The target was a putative nucleic acid-binding protein containing a PIN domain.

Target sequence: MRVLLDTNVVLDLLLDREPFSELAQAIFLTVESKQIQGFLCPTTLTTLYYLLSKHLNKKQCNQTMENLLALFEISTLTKSVLIDSVRSVGSDFEDSVIYTSAKHTKIDVIVTRDKTGFKNSAIKVMSPQDFLIFMDAN

Starting nanobody, numbered sequentially along the chain: QLQLVESGGGLVQAGGSMRLSCAASRNIRHYRMGWHRQAPGKQRELVAKIIFGIPHYADSVKGRFTISRDNTKNTVYLQMNSLKVEDTAVYYCAAYNVRGRVDYWGQGTQVTVSS

The predicted pose of the binder on its target:
Amino acid sequence: MRVLLDTNVVLDLLLDREPFSELAQAIFLTVESKQIQGFLCPTTLTTLYYLLSKHLNKKQCNQTMENLLALFEISTLTKSVLIDSVRSVGSDFEDSVIYTSAKHTKIDVIVTRDKTGFKNSAIKVMSPQDFLIFMDAN
Amino acid sequence: QLQLVESGGGLVQAGGSMRLSCAASRNIRHYRMGWHRQAPGKQRELVAKIIFGIPHYADSVKGRFTISRDNTKNTVYLQMNSLKVEDTAVYYCAAYNVRGRVDYWGQGTQVTVSS
Repeated sequence: MRVLLDTNVVLDLLLDREPFSELAQAIFLTVESKQIQGFLCPTTLTTLYYLLSKHLNKKQCNQTMENLLALFEISTLTKSVLIDSVRSVGSDFEDSVIYTSAKHTKIDVIVTRDKTGFKNSAIKVMSPQDFLIFMDAN
Repeated sequence: QLQLVESGGGLVQAGGSMRLSCAASRNIRHYRMGWHRQAPGKQRELVAKIIFGIPHYADSVKGRFTISRDNTKNTVYLQMNSLKVEDTAVYYCAAYNVRGRVDYWGQGTQVTVSS
């Protein structure tokens, strides 16, 4: 199963943001144990680097990026993805890019705390909690 | 079953430095790891933890302590600089479960900072 995590789910773990960090940890373990194939959008990595650099030195930021790249596959981000993203109906361009990148990568599930950014998605959209319940049932 | 063994504790003069090591009996790649301490008559408190390569510190040790891990050696380190008498405690290595609770504790290593 091909699963994309949005930026905030990754941030919940990396910044230890309660009460969400334990759910994000459990999801990361499903990727680490290879129960799922985990994906990140390229824009998620650039956003994470920027946010982490406000608190961490370059060595720590670089190591975190390397750890993420070792664990996750990267969803497709091409000119055609961006063109489709600009033309899609939505309120947030970043969410449109994540969705379109996921679509071009044949993602089965997007995991996000905020489903409103993915309204009318053809891809299944789950909260972290709903995703973990789904994994336990299946 | 995961076993954690701390080393590197001892007596040190205030202003000095010390490095603690925590050797794990098996692969710790899947665990969040941390250090806690317990001073005499106090409750055990978080000192530092490392989550997916990102360190988090108690305010009392920020800028003085550095946590790191080496997954190839299954080892977690705590570099302690500019030590103060109030850093005197038994230091415990910890491995956390997905709920953020400690699943495994080490036996602890004593750190004593003299003035």

All structures and binding effects here came from computed models of the complex, not from measurements.

## Candidate 1

We begin with aspartate in place of the binder's Arg32 and asparagine in place of its His56. Arg32, in CDR1, had formed a salt bridge with target Asp16, while His56, in CDR2, hydrogen-bonded to the backbone of target Leu14.

The pair was predicted to weaken binding and was dropped. No reliable pose emerged, though Asp16 may have repelled the new aspartate.

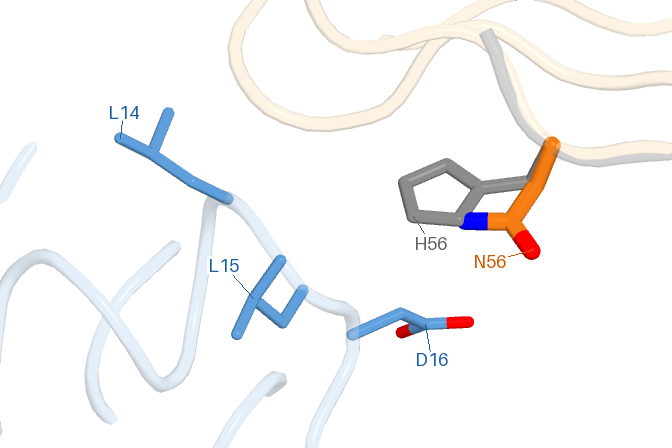
Asparagine (orange) in place of His56 (gray), overlaid on the parent's pose, with target Leu14, Leu15 and Asp16 (blue). Only one of the repeated predictions is pictured each time, with dashes for its possible hydrogen bonds; the text counts only contacts that most of the models share.

## Candidate 2

Next came glutamate in place of His30, which hydrogen-bonded to target Glu32, and leucine in place of Ile51, which rested against target Leu13 and Asp16.

This was expected to be a weaker binder. Its placement was too uncertain to explain why.

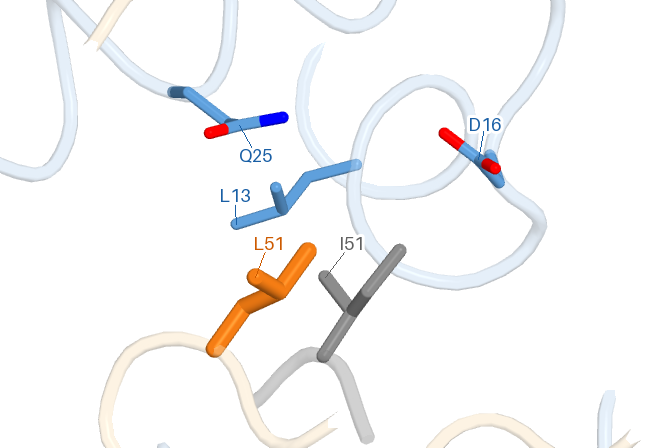
Leucine in place of Ile51, with target Leu13, Asp16 and Gln25.

## Candidate 3

This candidate had aspartate in place of Gly53, which grazed target Asn67, and arginine in place of Tyr96, a CDR3 residue without a steady partner.

Predicted binding strengthened greatly, and this became the parent. Asp53 hydrogen-bonded to target Thr64 and Asn67, and Arg96 formed a salt bridge with target Glu22. Giving nearly idle positions polar partners probably helped, though their contributions were not separated.

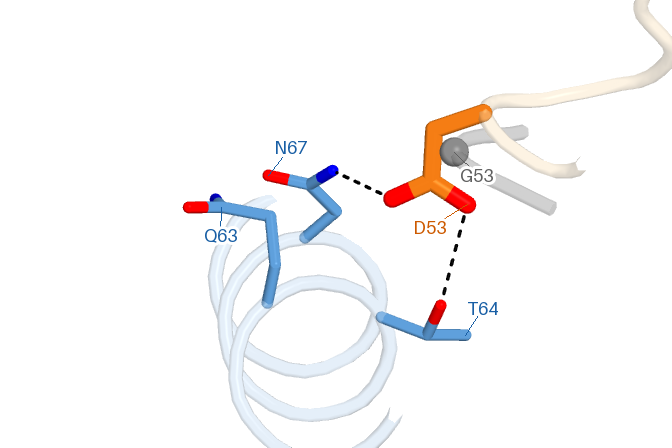
Aspartate in place of Gly53, with target Gln63, Thr64 and Asn67.

## Candidate 4

Now consider threonine in place of Arg32 and phenylalanine in place of Ile51. The arginine had bonded to target Asp16, Ser21 and Gln25, and the isoleucine had touched Leu13 and Asp16.

The prediction was much weaker binding. In a shifted pose, Phe51 met target Leu13, Gln25 and Leu29, while Thr32 kept only the Gln25 bond. Losing the salt bridge to a short, neutral side chain was a likely cost.

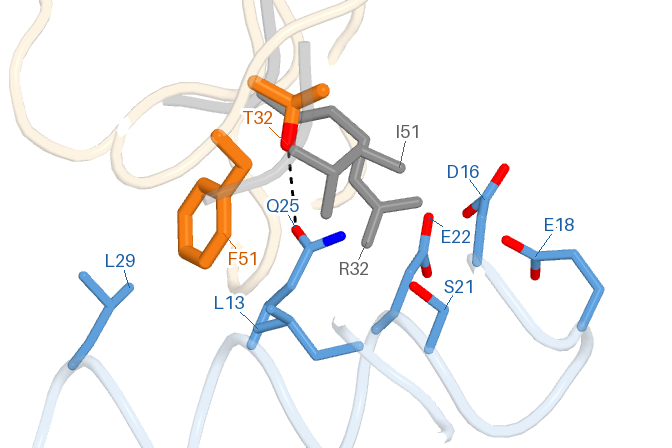
Threonine in place of Arg32 and phenylalanine in place of Ile51, with target Leu13, Asp16, Gln25 and Leu29.

## Candidate 5

Alanine in place of Asp53 came with tyrosine in place of Arg96. The aspartate had engaged target Thr64 and Asn67, and the arginine target Glu22.

Binding was predicted to weaken sharply. Ala53 merely leaned on target Gln63, and Tyr96 made a backbone hydrogen bond with target Gln25. These contacts apparently could not replace the lost polar bonds.

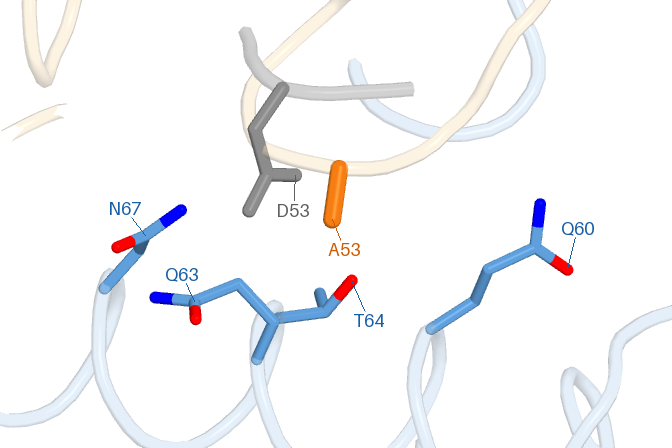
Alanine in place of Asp53, with target Gln63, Thr64 and Asn67.

## Candidate 6

Here CDR2 received phenylalanine in place of Ile51 and tyrosine in place of Phe52. Ile51 had lain against target Leu13 and Asp16, and Phe52 among target Leu14, Phe28, Asn67 and Leu68.

A far weaker binder was expected, and no trustworthy pose was found. Tyrosine's hydroxyl may have suited that largely oily patch poorly.

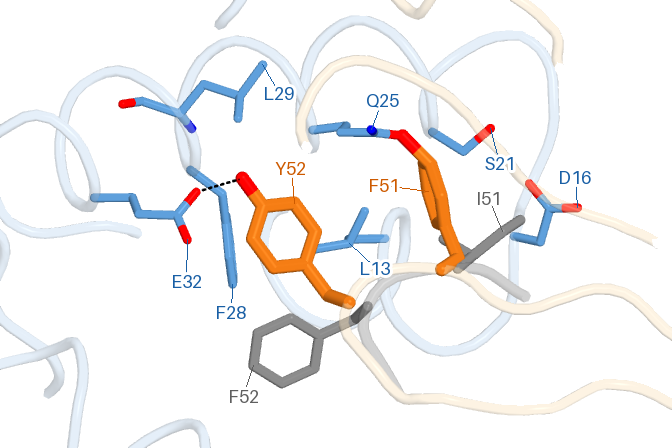
Phenylalanine in place of Ile51 and tyrosine in place of Phe52, with target Leu13, Phe28, Leu29 and Glu32.

## Candidate 7

What about arginine in place of Lys49 and leucine in place of Ile54? The lysine had paired with target Asp16, and the isoleucine had touched target Leu14 and Leu56.

Together they were predicted to weaken binding greatly. Yet Arg49 bridged to target Asp16 and Glu18, and Leu54 kept the same neighbours, so the contacts left this unexplained.

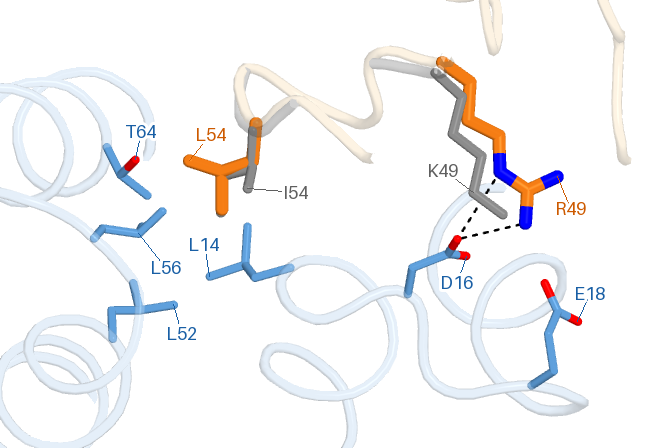
Arginine in place of Lys49 and leucine in place of Ile54, with target Leu14, Asp16, Glu18 and Leu56.

## Candidate 8

Threonine in place of Arg32 returned, alongside asparagine in place of Asp53. On the target, the arginine had held Asp16, Ser21 and Gln25, and the aspartate Thr64 and Asn67.

The candidate was expected to bind much more weakly. Thr32 retained only target Gln25, and Asn53 just brushed target Asn67. Since asparagine resembles aspartate in shape, charge may have mattered at both positions.

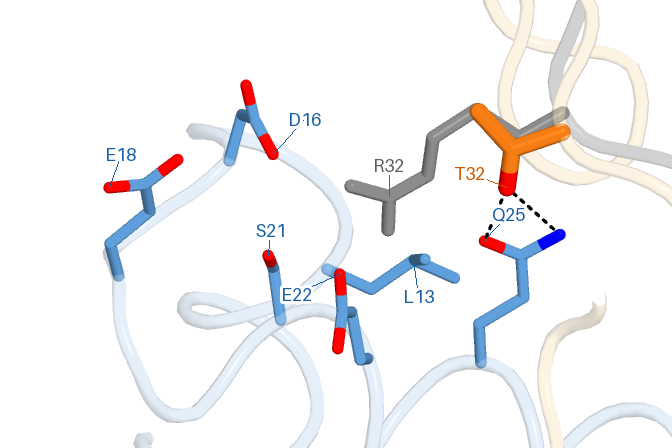
Threonine in place of Arg32, with target Asp16, Ser21 and Gln25.

## Candidate 9

The same parent contacts were in play with threonine in place of Arg32 and glycine in place of Asp53.

Predicted binding weakened, though less severely. Thr32 again bonded only to target Gln25, and Gly53 had no lasting contact. The binder's Phe52 gained target Leu13 and Leu71, perhaps softening the loss.

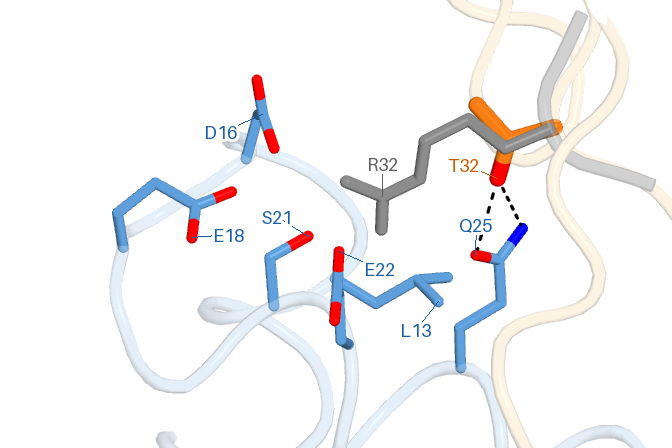
Threonine in place of Arg32, near target Asp16, Ser21 and Gln25.

## Candidate 10

Then came isoleucine in place of Phe52 and histidine in place of Arg96. The phenylalanine had nestled among target Leu14, Phe28, Asn67 and Leu68, while the arginine paired with target Glu22.

These substitutions were predicted to weaken binding substantially. Ile52 reached only target Phe28 and Leu29, His96 found no stable partner, and the binder's Asp53 lost its hydrogen bonds. Reduced packing and the missing salt bridge could both have contributed.

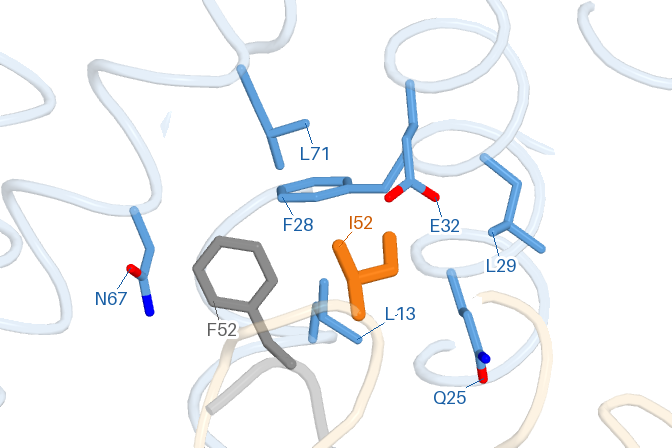
Isoleucine in place of Phe52, with target Phe28, Leu29 and Asn67.

## Candidate 11

This one carried arginine in place of His30 and alanine in place of Pro55. The histidine had touched target Leu29 and hydrogen-bonded to Glu32, while the proline skimmed target Gln60.

It was expected to be a stronger binder and became the parent. Arg30 scarcely reached target Leu29, and Ala55 made no steady contact. Although the binder's Arg32 gained packing against target Gln25, the contacts offered no clear explanation.

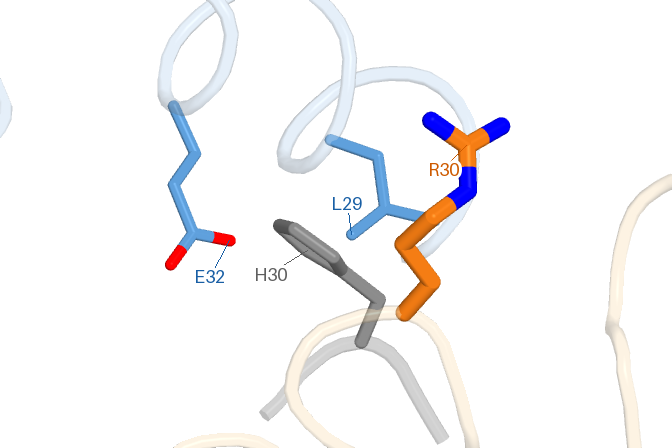
Arginine in place of His30, with target Leu29 and Glu32.

## Candidate 12

The new parent received threonine in place of Arg32 and phenylalanine in place of Ile51. The arginine had still engaged target Asp16, Ser21 and Gln25, and the isoleucine Leu13 and Asp16.

Much weaker binding was predicted. Phe51 spread across target Leu13, Gln25, Phe28 and Leu29, but Thr32 could form no salt bridge, which plausibly outweighed that packing.

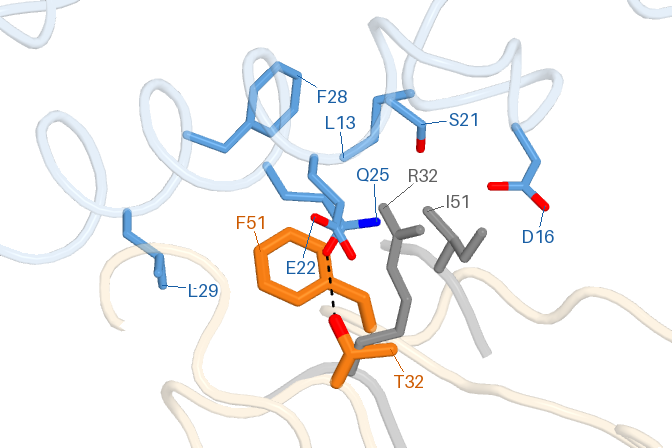
Phenylalanine in place of Ile51 and threonine in place of Arg32, with target Leu13, Asp16, Gln25 and Phe28.

## Candidate 13

Phenylalanine in place of Ile51 was next combined with arginine in place of Gly100. The isoleucine had contacted target Leu13 and Asp16, while the glycine, in CDR3, had no regular partner.

The combination was predicted to strengthen binding and was carried forward. The pose shifted, with Phe51 covering target Leu13, Gln25, Phe28 and Leu29, and Arg100 making no steady contact. Arg30 gained a salt bridge to target Glu32, and Arg32 switched from target Asp16 to Glu22. The larger ring may have paid off because Arg32 remained available to pair with an acid, though no candidate isolated it.

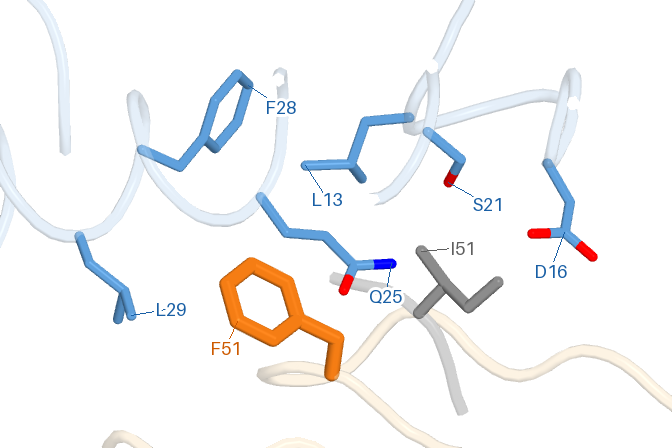
Phenylalanine in place of Ile51, with target Leu13, Gln25, Phe28 and Leu29.

## Candidate 14

Now take glutamate in place of Arg30 and isoleucine in place of Phe51. The arginine had paired with target Glu32, and the ring had covered target Leu13, Gln25, Phe28 and Leu29.

Predicted binding was essentially unchanged, so the parent stayed. Glu30 hardly touched the target, but the pose moved and both Ile51 and Arg32 regained target Asp16. Recovering the earlier arrangement may have offset the losses.

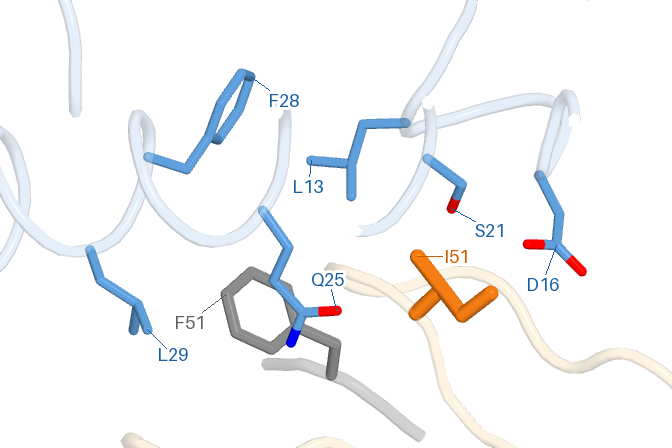
Isoleucine in place of Phe51, with target Leu13, Asp16, Phe28 and Leu29.

## Candidate 15

Asparagine in place of Arg30 accompanied methionine in place of Arg96. These arginines had formed salt bridges with target Glu32 and Glu22, respectively.

The result was expected to be a far weaker binder. Asn30 still hydrogen-bonded to target Glu32, whereas Met96 only grazed target Glu22 and Gln25. Losing the charge at position 96 was the likelier cause, since every candidate that replaced Arg96 fared poorly.

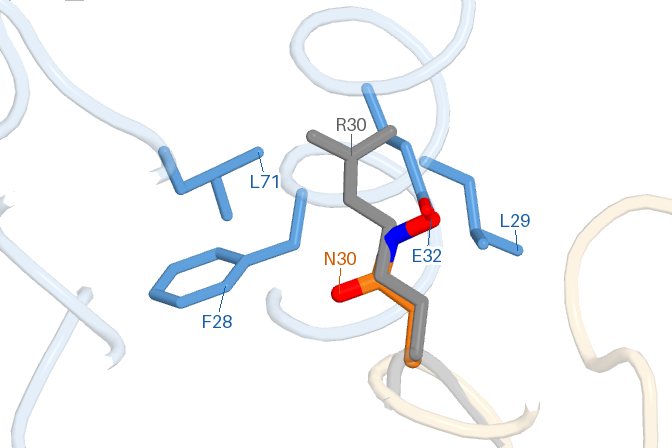
Asparagine in place of Arg30, with the parent overlaid on the new pose, beside target Phe28, Leu29 and Glu32.

## What the predictions favored

The best design was candidate 13, expected to bind far more strongly than the start. It had acquired Arg30, Phe51, Asp53, Ala55, Arg96 and Arg100.

Its sequence: QLQLVESGGGLVQAGGSMRLSCAASRNIRRYRMGWHRQAPGKQRELVAKIFFDIAHYADSVKGRFTISRDNTKNTVYLQMNSLKVEDTAVYYCAARNVRRRVDYWGQGTQVTVSS

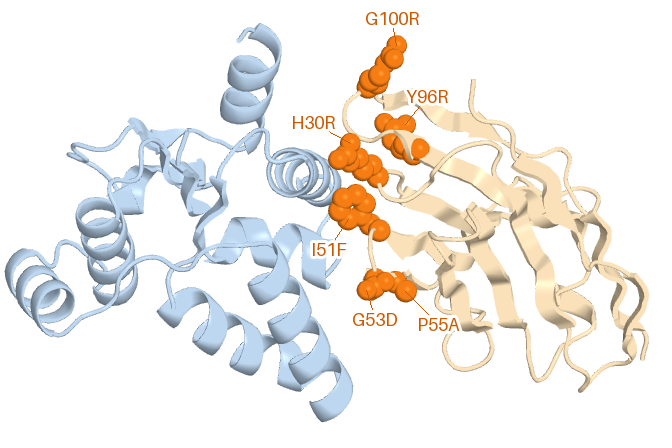
The final complex, with the target pale blue, the binder pale orange and the substituted side chains as orange spheres.

The predictions favored positive side chains facing the target's acids: binder Arg32 and Arg96 at Glu22, Lys49 at Asp16 and Glu18, Arg29 and Arg30 at Glu32, and Arg99 at Asp136. They also favored a hydrophobic centre, with binder Phe51, Phe52, Ile54 and Val98 covering target Leu13, Leu14, Phe28 and Leu29, while binder His56 held the target's backbone. Aspartate was preferred at binder position 53, although its hydrogen bonds belonged to the earlier pose. Positions 30 and 51 allowed alternatives, depending on the accompanying substitution.

Because substitutions came in pairs, individual blame remained an inference. Still, the predictions argued against removing the binder's charges at 32, 53 or 96, replacing its Phe52, or assuming that conservative swaps at 49 and 54 were harmless.